# Recognizing a mixed surface on a Hymenobacter STAS/SEC14 domain protein

A surface that mixes greasy and polar groups sets a binder two tasks: to cover the hydrocarbon closely, and to replace the hydrogen bonds to water that polar atoms lose on burial. This site on a STAS/SEC14 domain-containing protein from Hymenobacter poses both, with aliphatic, aromatic and polar side chains spread across helices, loops and a strand. All structures and changes in binding described here come from computation, not experiment.

Target sequence: MMLRDIPTILMQYDAAAALVRAAWRRGCPLAEFVPSLTRLVAFSCRHPVRYWLMNIDQLPPMGPVEQAWIMESWFPAMAATSVQHLALVLPPDLHNHMVATAPIFNPPTAMTFELHFFPDDATAFDWLLEHDPRRRELWQEWEAELARLHRDAPDCADAYG

Starting minibinder, 63 residues: MSKKEKEDKEFFNNLKFLGMIAILKARGYDKPPTEEELKEIEEKAVEILRKITPGFDEWYKKQ

Backbone model:
């Protein structure tokens, strides 16, 4: 099921697969990062989620506020969820690549989930759902929504306008 | 080498390099690290990445 509650994030949830799949939408401002991810983590606390896939390819360069929030709030909040596997799709941008990966080399808390890095969504998705019979259906659902957004609201400015 | 293989190779190399930088920053070196310190930092970054990054161990063994 595609969820539209968080306008900065393209979001898919499937209860049977226990999957949250999210991607930062092109053009959405960095100021919305902390509020948006806070809502996404809260969703992941209220629903059964085993697999968490996040793509930050389109995220603006993260600053000190976002970096501190990741270390001080996001890691503890994620550790309290039911998430077992977190796949992070890393951007080609070296700055955000470093900011997103740095915590694993000096983690703020003991991690209760496995964190995995991937170069693209397809690799991450296939790895998480290797044995799930609905893998193809869930992939097609996401692609259809992405195509709809490209036609009707290609970025955050268009979605709000 | 295919475009996909080239992109994967760059991805893994960036992970290792940036992982080493993350360790360097956390340790707070006041002077440039020695070659021995850099080797130890690389070994630490590789140890972590082998556990958490699918395909990294296979890539690293070929280097």
């Amino acid at each position: 099921m595609m969820l539209r509650d968080i306008p900065t994030i393209l979001m898919q949830y499937d209860a049977a697969a226990a999957l949250v799949r999210a991607a930062w939408r092109r053009g959405c401002p960095l100021a919305e990062f902390v509020p948006s991810l806070t809502r996404l983590v809260a969703f992941s606390c209220r629903h059964p989620v085993r697999y968490w896939l996040m793509n930050i390819d389109q995220l603006p360069p993260m600053g000190p506020v976002e970096q501190a929030w990741i270390m001080e709030s996001w890691f503890p909040a994620m550790a309290a969820t039911s998430v077992q596997h977190l796949a992070l799709v890393l951007p080609p941008d070296l700055h955000n690549h470093m900011v997103a990966t740095a915590p694993i080399f000096n983690p703020p808390t003991a991690m209760t989930f496995e964190l995995h890095f991937f170069p693209d969504d397809a690799t991450a998705f296939d790895w998480l759902l290797e044995h799930d019979p609905r893998r193809r259906e869930l992939w097609q659902e996401w692609e259809a929504e992405l195509a709809r957004l490209h036609r009707d609201a290609p970025d955050c400015a268009d979605a709000y306008g | 080498m295919s475009k996909k293989e080239k992109e994967d190779k760059e991805f893994f190399n960036n992970l290792k390099f940036l992982g080493m930088i993350a360790i360097l920053k956390a340790r707070g070196y006041d002077k440039p690290p020695t070659e021995e310190e850099l080797k130890e930092i690389e070994e630490k970054a590789v140890e972590i990445l082998r556990k958490i990054t699918p395909g990294f161990d296979e890539w690293y063994k070929k280097q």

The binder meets the site with two helices and a loop. From its first helix, F11 lies against target L90, H97, F117, F118 and P119, while L15 and L18 flank H97. From the second, I48 and L49 meet target F105, and I52 reaches the strand. In the loop, P54 rests on target F118 and W127.

Every swap is in the binder, and every residue numbered 90 or above belongs to the target. Each trial is built on and compared with the working design, the best one so far.

## Trial 1: I21G, A26L, A45G

Together, I21G, A26L and A45G are predicted to be damaging, and the complex has no reliable arrangement. Originally I21 grazes target M98, A45 grazes F105 and A26 sits against N106. Two new glycines may loosen the helices, though the three effects cannot be separated.

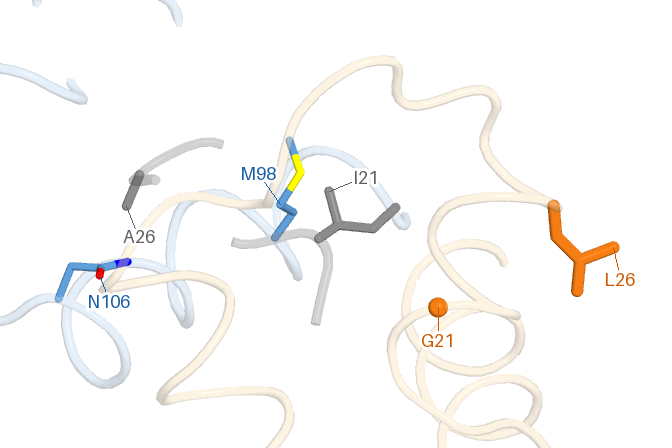
A26L and I21G on the earlier pose near target M98 and N106, with old side chains gray, new ones orange and target residues blue. Each close-up shows one of several predicted models, with close polar atoms joined by dashes; some don't hold up in repeat predictions, and the text doesn't count them.

## Trial 2: G19M, T53M, P54V

With G19M, T53M and P54V, the binder is predicted to bind worse, and its placement becomes uncertain. G19 and T53 only brush target F105 and F117, so methionines may find little room. Valine also removes the rigid proline ring that rests on F118 and W127.

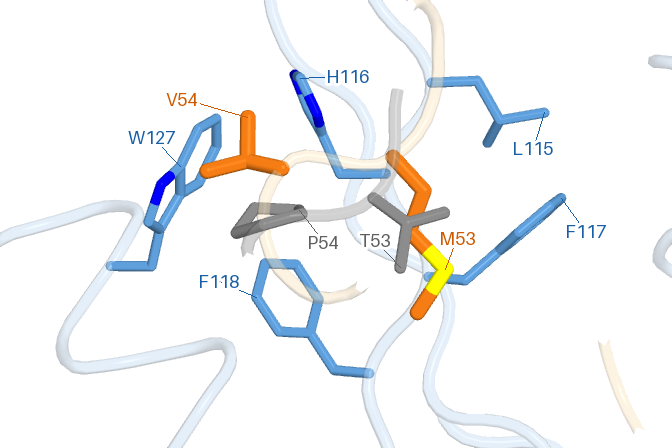
P54V and T53M on the earlier pose, beside target H116, F117, F118 and W127.

## Trial 3: F11W

F11W alone makes the design less likely to bind, by the model. Phenylalanine nestles between target L90, H97 and the F117–P119 stretch, whereas tryptophan yields no dependable pose. The larger ring may not fit in this setting.

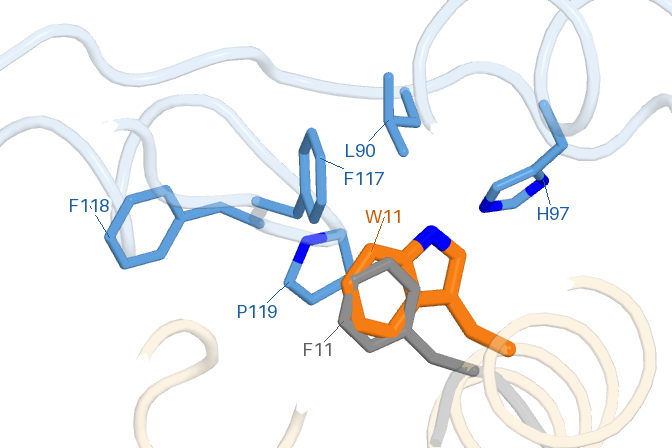
F11W among target L90, H97, F117, F118 and P119.

## Trial 4: F11G, L18F, L49K

The set F11G, L18F and L49K is predicted to be damaging, with no clear docking. Glycine deletes a widely connected ring, phenylalanine adds bulk against target H97 and M98, and lysine brings charge to F105. Any of these could be responsible.

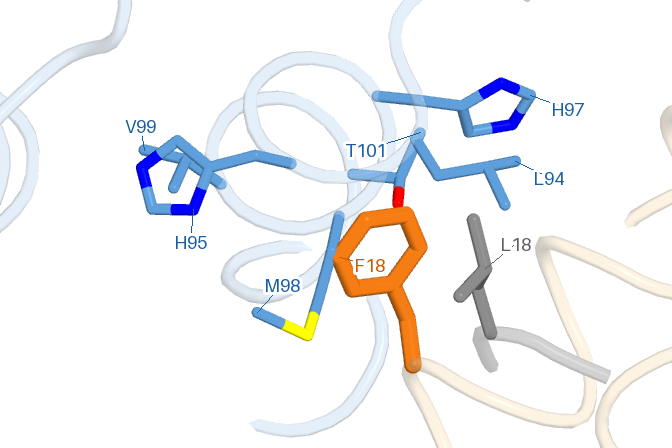
L18F on the earlier pose, near target L94, H97 and M98.

## Trial 5: A22F, A45Y, T53Y

Predicted binding worsens with A22F, A45Y and T53Y, and the model cannot settle the complex. A22 lies against target A102 and F105, with a backbone hydrogen bond to N106, while A45 and T53 sit at the margins. Aromatic rings in place of these small residues plausibly hold the surfaces apart.

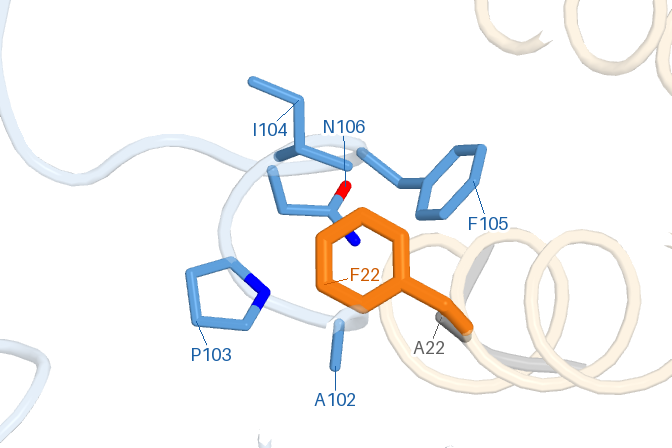
A22F on the earlier pose, beside target A102, F105 and N106.

## Trial 6: E7R, G19L, I48A

A variant carrying E7R, G19L and I48A is less likely to bind, by the model, and has no trustworthy pose. E7 has no lasting target contact to lose. Leucine may crowd target F105, and alanine offers less surface to I104 and F105, but neither swap is isolated.

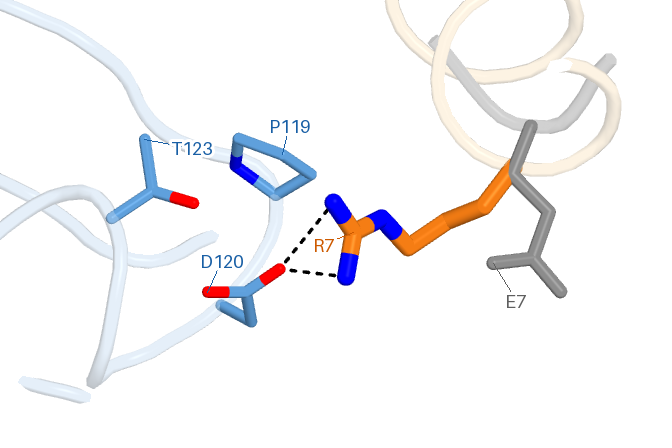
E7R near target P119, D120 and T123.

## Trial 7: L15A, E37Q, P54A

Combining L15A, E37Q and P54A is predicted to be damaging and leaves the binding mode unresolved. E37 makes no steady contact, so the likelier cost is the trimming of L15, which covers target H97 and F117, or of P54, which covers F118 and W127.

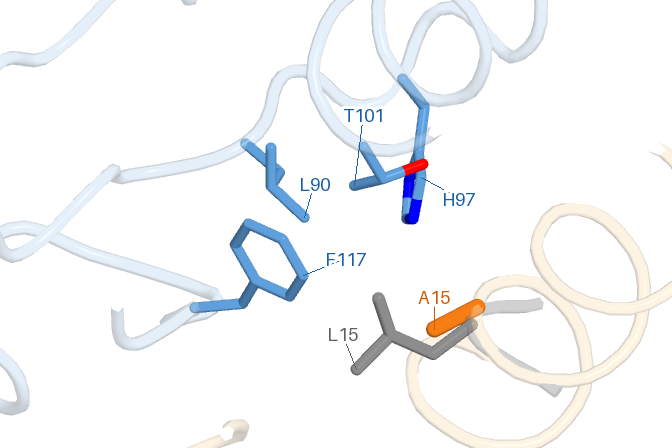
L15A on the earlier pose, facing target L90, H97 and F117.

## Trial 8: I52N

I52N is predicted to be strongly advantageous. Isoleucine lies against target I104 and F117, with a backbone hydrogen bond to H116. Asparagine keeps the I104 contact and that bond, gives up the packing on F117, and adds a hydrogen bond to the backbone of L115.

An exposed strand backbone offers polar groups that a hydrocarbon side chain cannot satisfy. The amide can, and its directional bond probably helps fix the binder's position. I52N enters the working design.

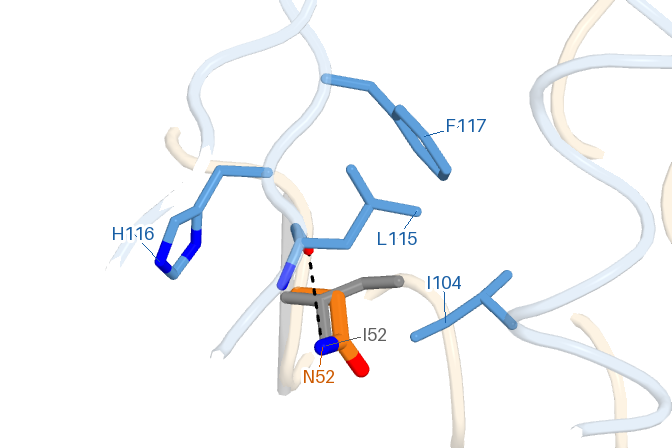
I52N beside target I104, L115, H116 and F117.

## Trial 9: F11W

On the design containing N52, F11W is predicted to bind far worse. The binder shifts, and tryptophan retains only target H97, losing L90, F117, F118 and P119. Binder T53 also leaves F117, which suggests that the ring is accommodated here by displacing the binder.

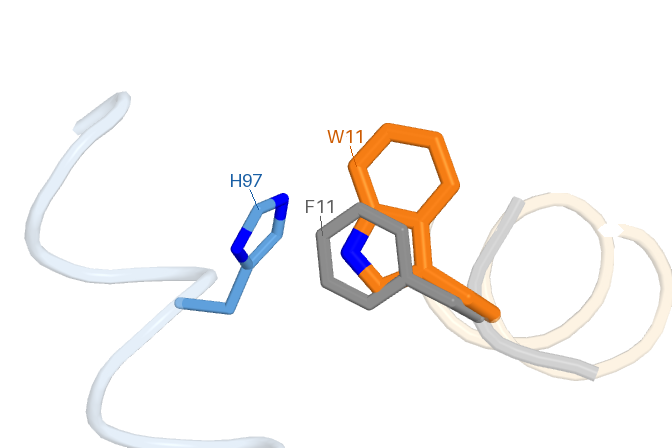
F11W near target H97, with the old binder laid onto the new pose.

## Trial 10: G19A

By the model, G19A makes binding much less likely. Glycine just grazes target F105, yet one added methyl group leaves no credible pose. The surfaces may approach too closely for any side chain, a reading consistent with the earlier methionine and leucine variants.

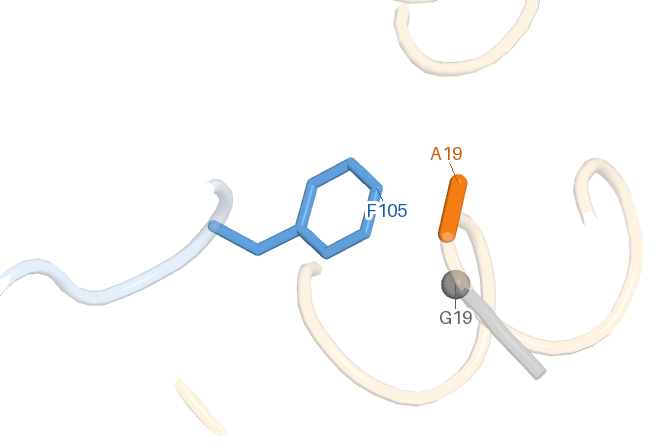
G19A next to target F105.

## Trial 11: F11L, I21M, L49Q

F11L, I21M and L49Q are jointly predicted to be very damaging, and the docking is indeterminate. Leucine lacks the broad face of F11, and glutamine puts a polar group where L49 now meets target F105 and F117. I21M alters only a marginal contact with M98.

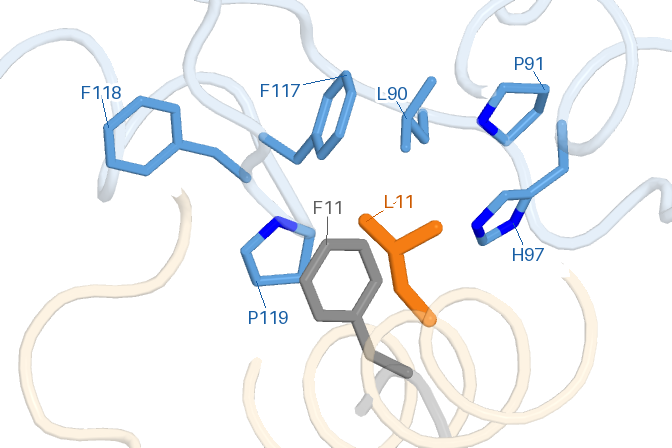
F11L on the earlier pose, among target L90, H97, F117 and F118.

## Trial 12: F11I, A26D

The pair F11I and A26D is predicted to bind much worse, with no well-defined complex. Branched isoleucine probably cannot span the hollow from target L90 to P119 as a ring does. Aspartate may also pay to shed water where A26 touches N106.

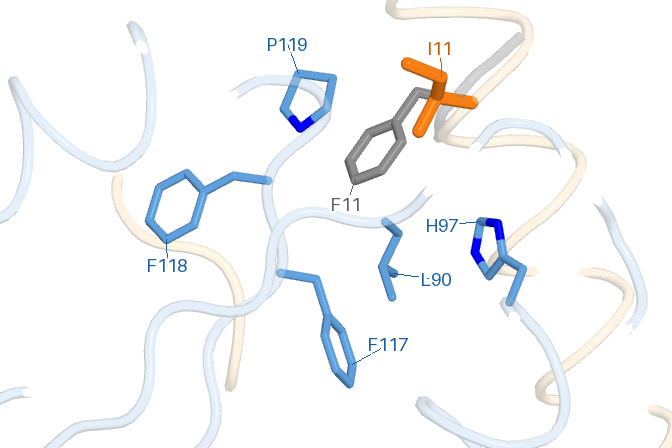
F11I on the earlier pose, facing target L90, F117, F118 and P119.

## Trial 13: I21L, T53M

Introducing I21L and T53M causes a steep fall in predicted binding, and the pose becomes unreliable. I21 has little contact with target M98, whereas T53 now rests on F117. Every larger residue tried at 53 belongs to a losing variant, which hints at limited space, though other swaps always accompany it.

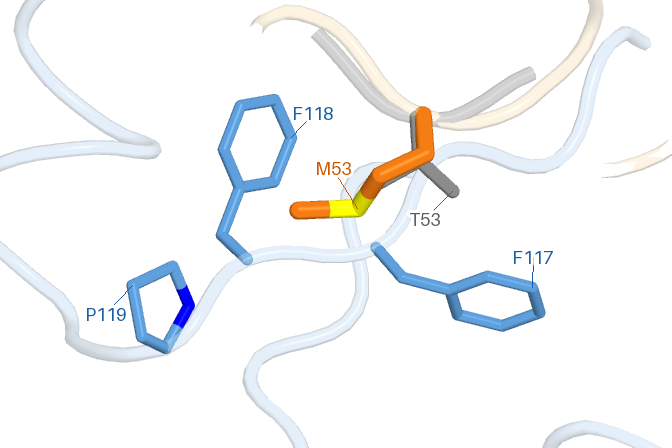
T53M near target F117, F118 and P119.

## Trial 14: L15S, I48N

With L15S and I48N, the design is far less likely to bind, by the model, which finds no firm placement. L15 covers target L90, H97 and F117, and I48 covers I104 and F105. Unlike N52, these polar replacements may meet mostly nonpolar surface without a hydrogen-bond partner.

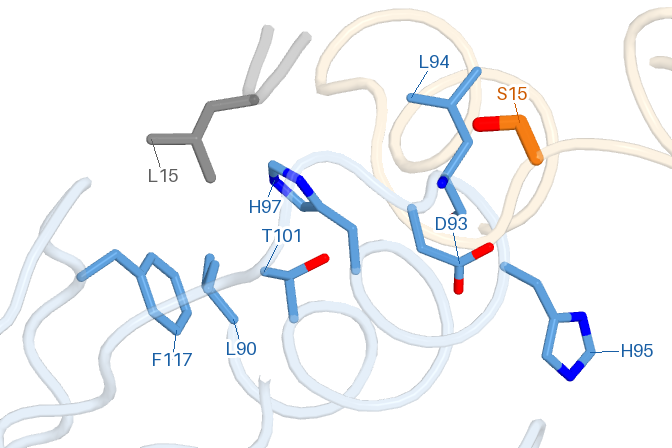
L15S on the earlier pose, near target L90, H97 and F117.

## Trial 15: F11V, L18A

F11V with L18A is predicted to be severely damaging, leaving the binder's position in doubt. Both swaps shrink side chains that meet target H97, and L18 also covers M98. The first helix probably loses too much buried surface.

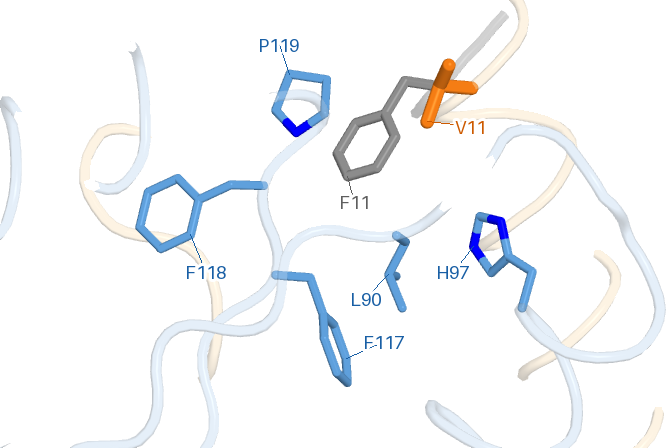
F11V on the earlier pose, among target L90, H97, F117 and F118.

## Trial 16: K25Q, A26L

K25Q and A26L together are predicted to be advantageous. Glutamine skims target M98 as lysine does, leucine keeps alanine's contact with N106, and binder L49 loses F117. These contacts do not explain the gain, although extra coverage by leucine or removal of a charge could contribute. Both swaps join the working design, so A26L alone need not account for trial 1.

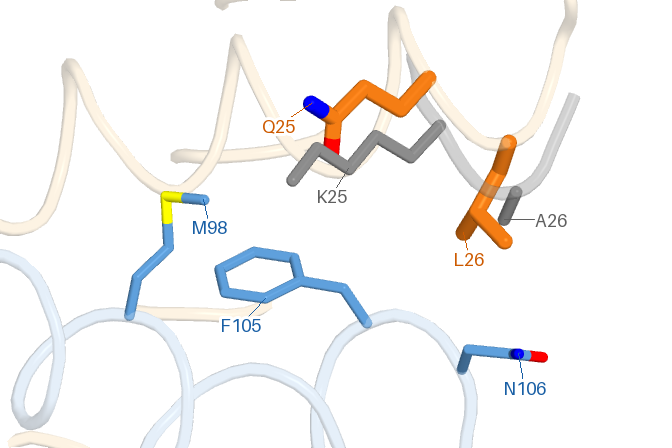
A26L and K25Q beside target M98, F105 and N106.

## Trial 17: L26F, A45I

The design is predicted to bind far worse after L26F and A45I. Phenylalanine still meets target N106, and isoleucine turns a glancing contact with F105 into real packing. However, binder N52 loses its hydrogen bond to the L115 backbone. Added bulk may gain local contact at the expense of that bond's geometry.

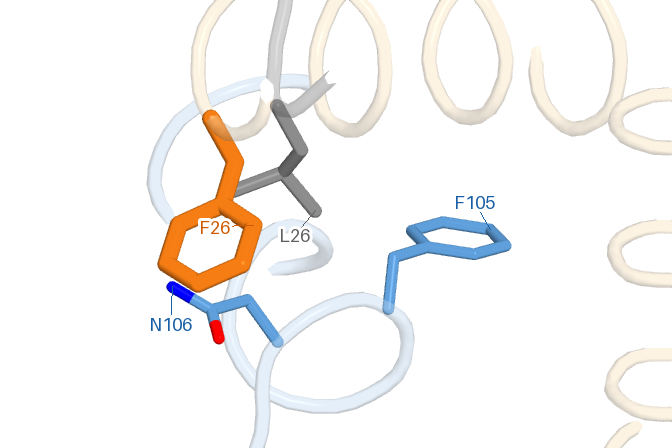
L26F against target F105 and N106.

## Trial 18: F11Y

F11Y is predicted to be highly damaging, and no convincing pose remains. In the working design, F11 sits against target L90, F117, F118 and P119. Tyrosine adds only a hydroxyl, which may clash or be buried without a partner.

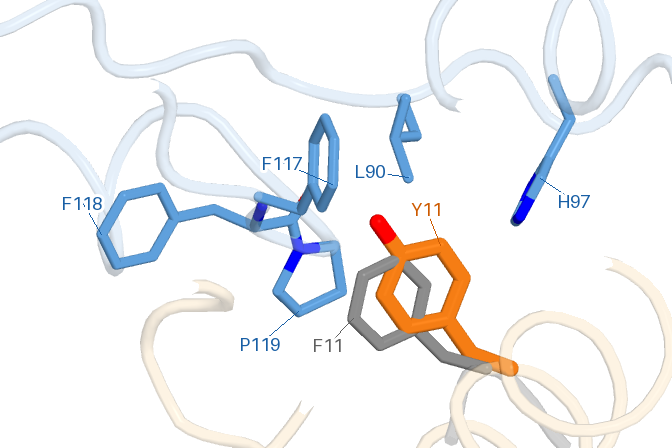
F11Y on the earlier pose, among target L90, F117, F118 and P119.

## Trial 19: D8L, F11W, I48A

With D8L, F11W and I48A, the design is predicted to bind better. Leucine, like aspartate, only brushes target P119. Tryptophan now keeps phenylalanine's contacts with L90, F117, F118 and P119, and alanine still meets I104 and F105. Elsewhere, binder L18 gains L94 and L49 gains I104, while L15 loses L90 and H97.

A smaller residue at 48 may let the helices resettle around the larger ring. That is an inference, since no swap is isolated and the working design has also changed since the earlier F11W trials. All three swaps are kept.

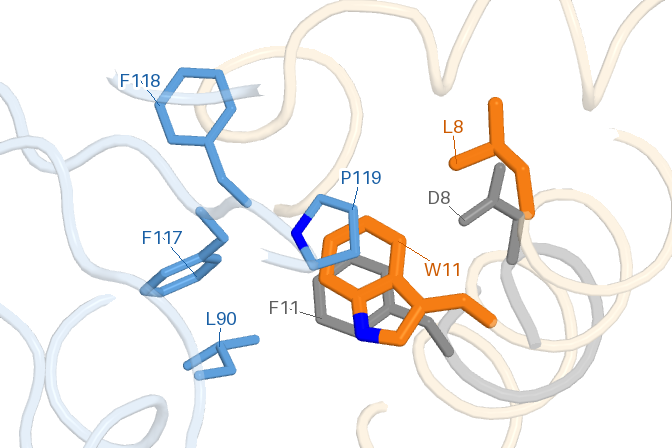
F11W and D8L near target L90, F117, F118 and P119.

## The resulting design

The best design overall comes from trial 19 and carries D8L, F11W, K25Q, A26L, I48A and I52N. It is predicted to bind far better than the start, with a confidently modelled interface.

Final sequence: MSKKEKELKEWFNNLKFLGMIAILQLRGYDKPPTEEELKEIEEKAVEALRKNTPGFDEWYKKQ

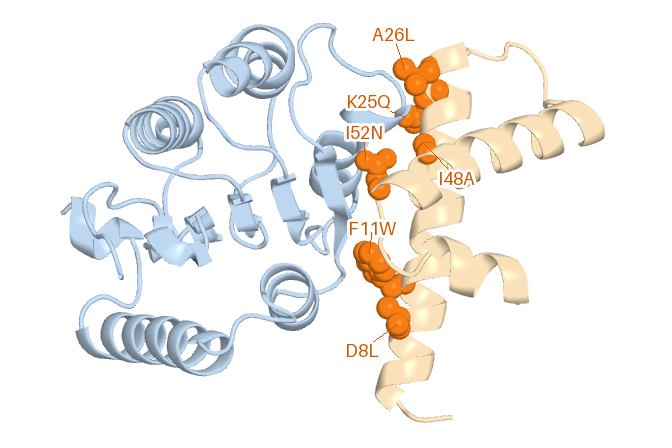
The final complex, with the target pale blue, the binder pale orange and side chains that differ from the start as orange spheres.

## What this target wants

The predictions favor hydrophobic coverage joined to a precise polar contact. The clearest single gain is asparagine at binder position 52, which bonds to the target's L115 backbone and, in the final complex, also pairs backbone to backbone with F117.

Position 11 favors an aromatic ring without a hydroxyl against target L90 and F117–P119. Phenylalanine serves across several designs, while tryptophan is favored only alongside other swaps. Binder L18 covers target L94, H97 and M98, and P54 covers F118 and W127. Nonpolar A22, I23, L26, A48 and L49 surround target F105, with the last two also reaching I104.

The models argue for keeping glycine at 19 and avoiding tyrosine at 11. More tentatively, because the evidence comes from combined swaps, they disfavor aliphatic residues at 11, bulk at 22, 45 and 53, polar side chains at 15, 48 and 49, and any added packing that costs the hydrogen bond between binder N52 and target L115.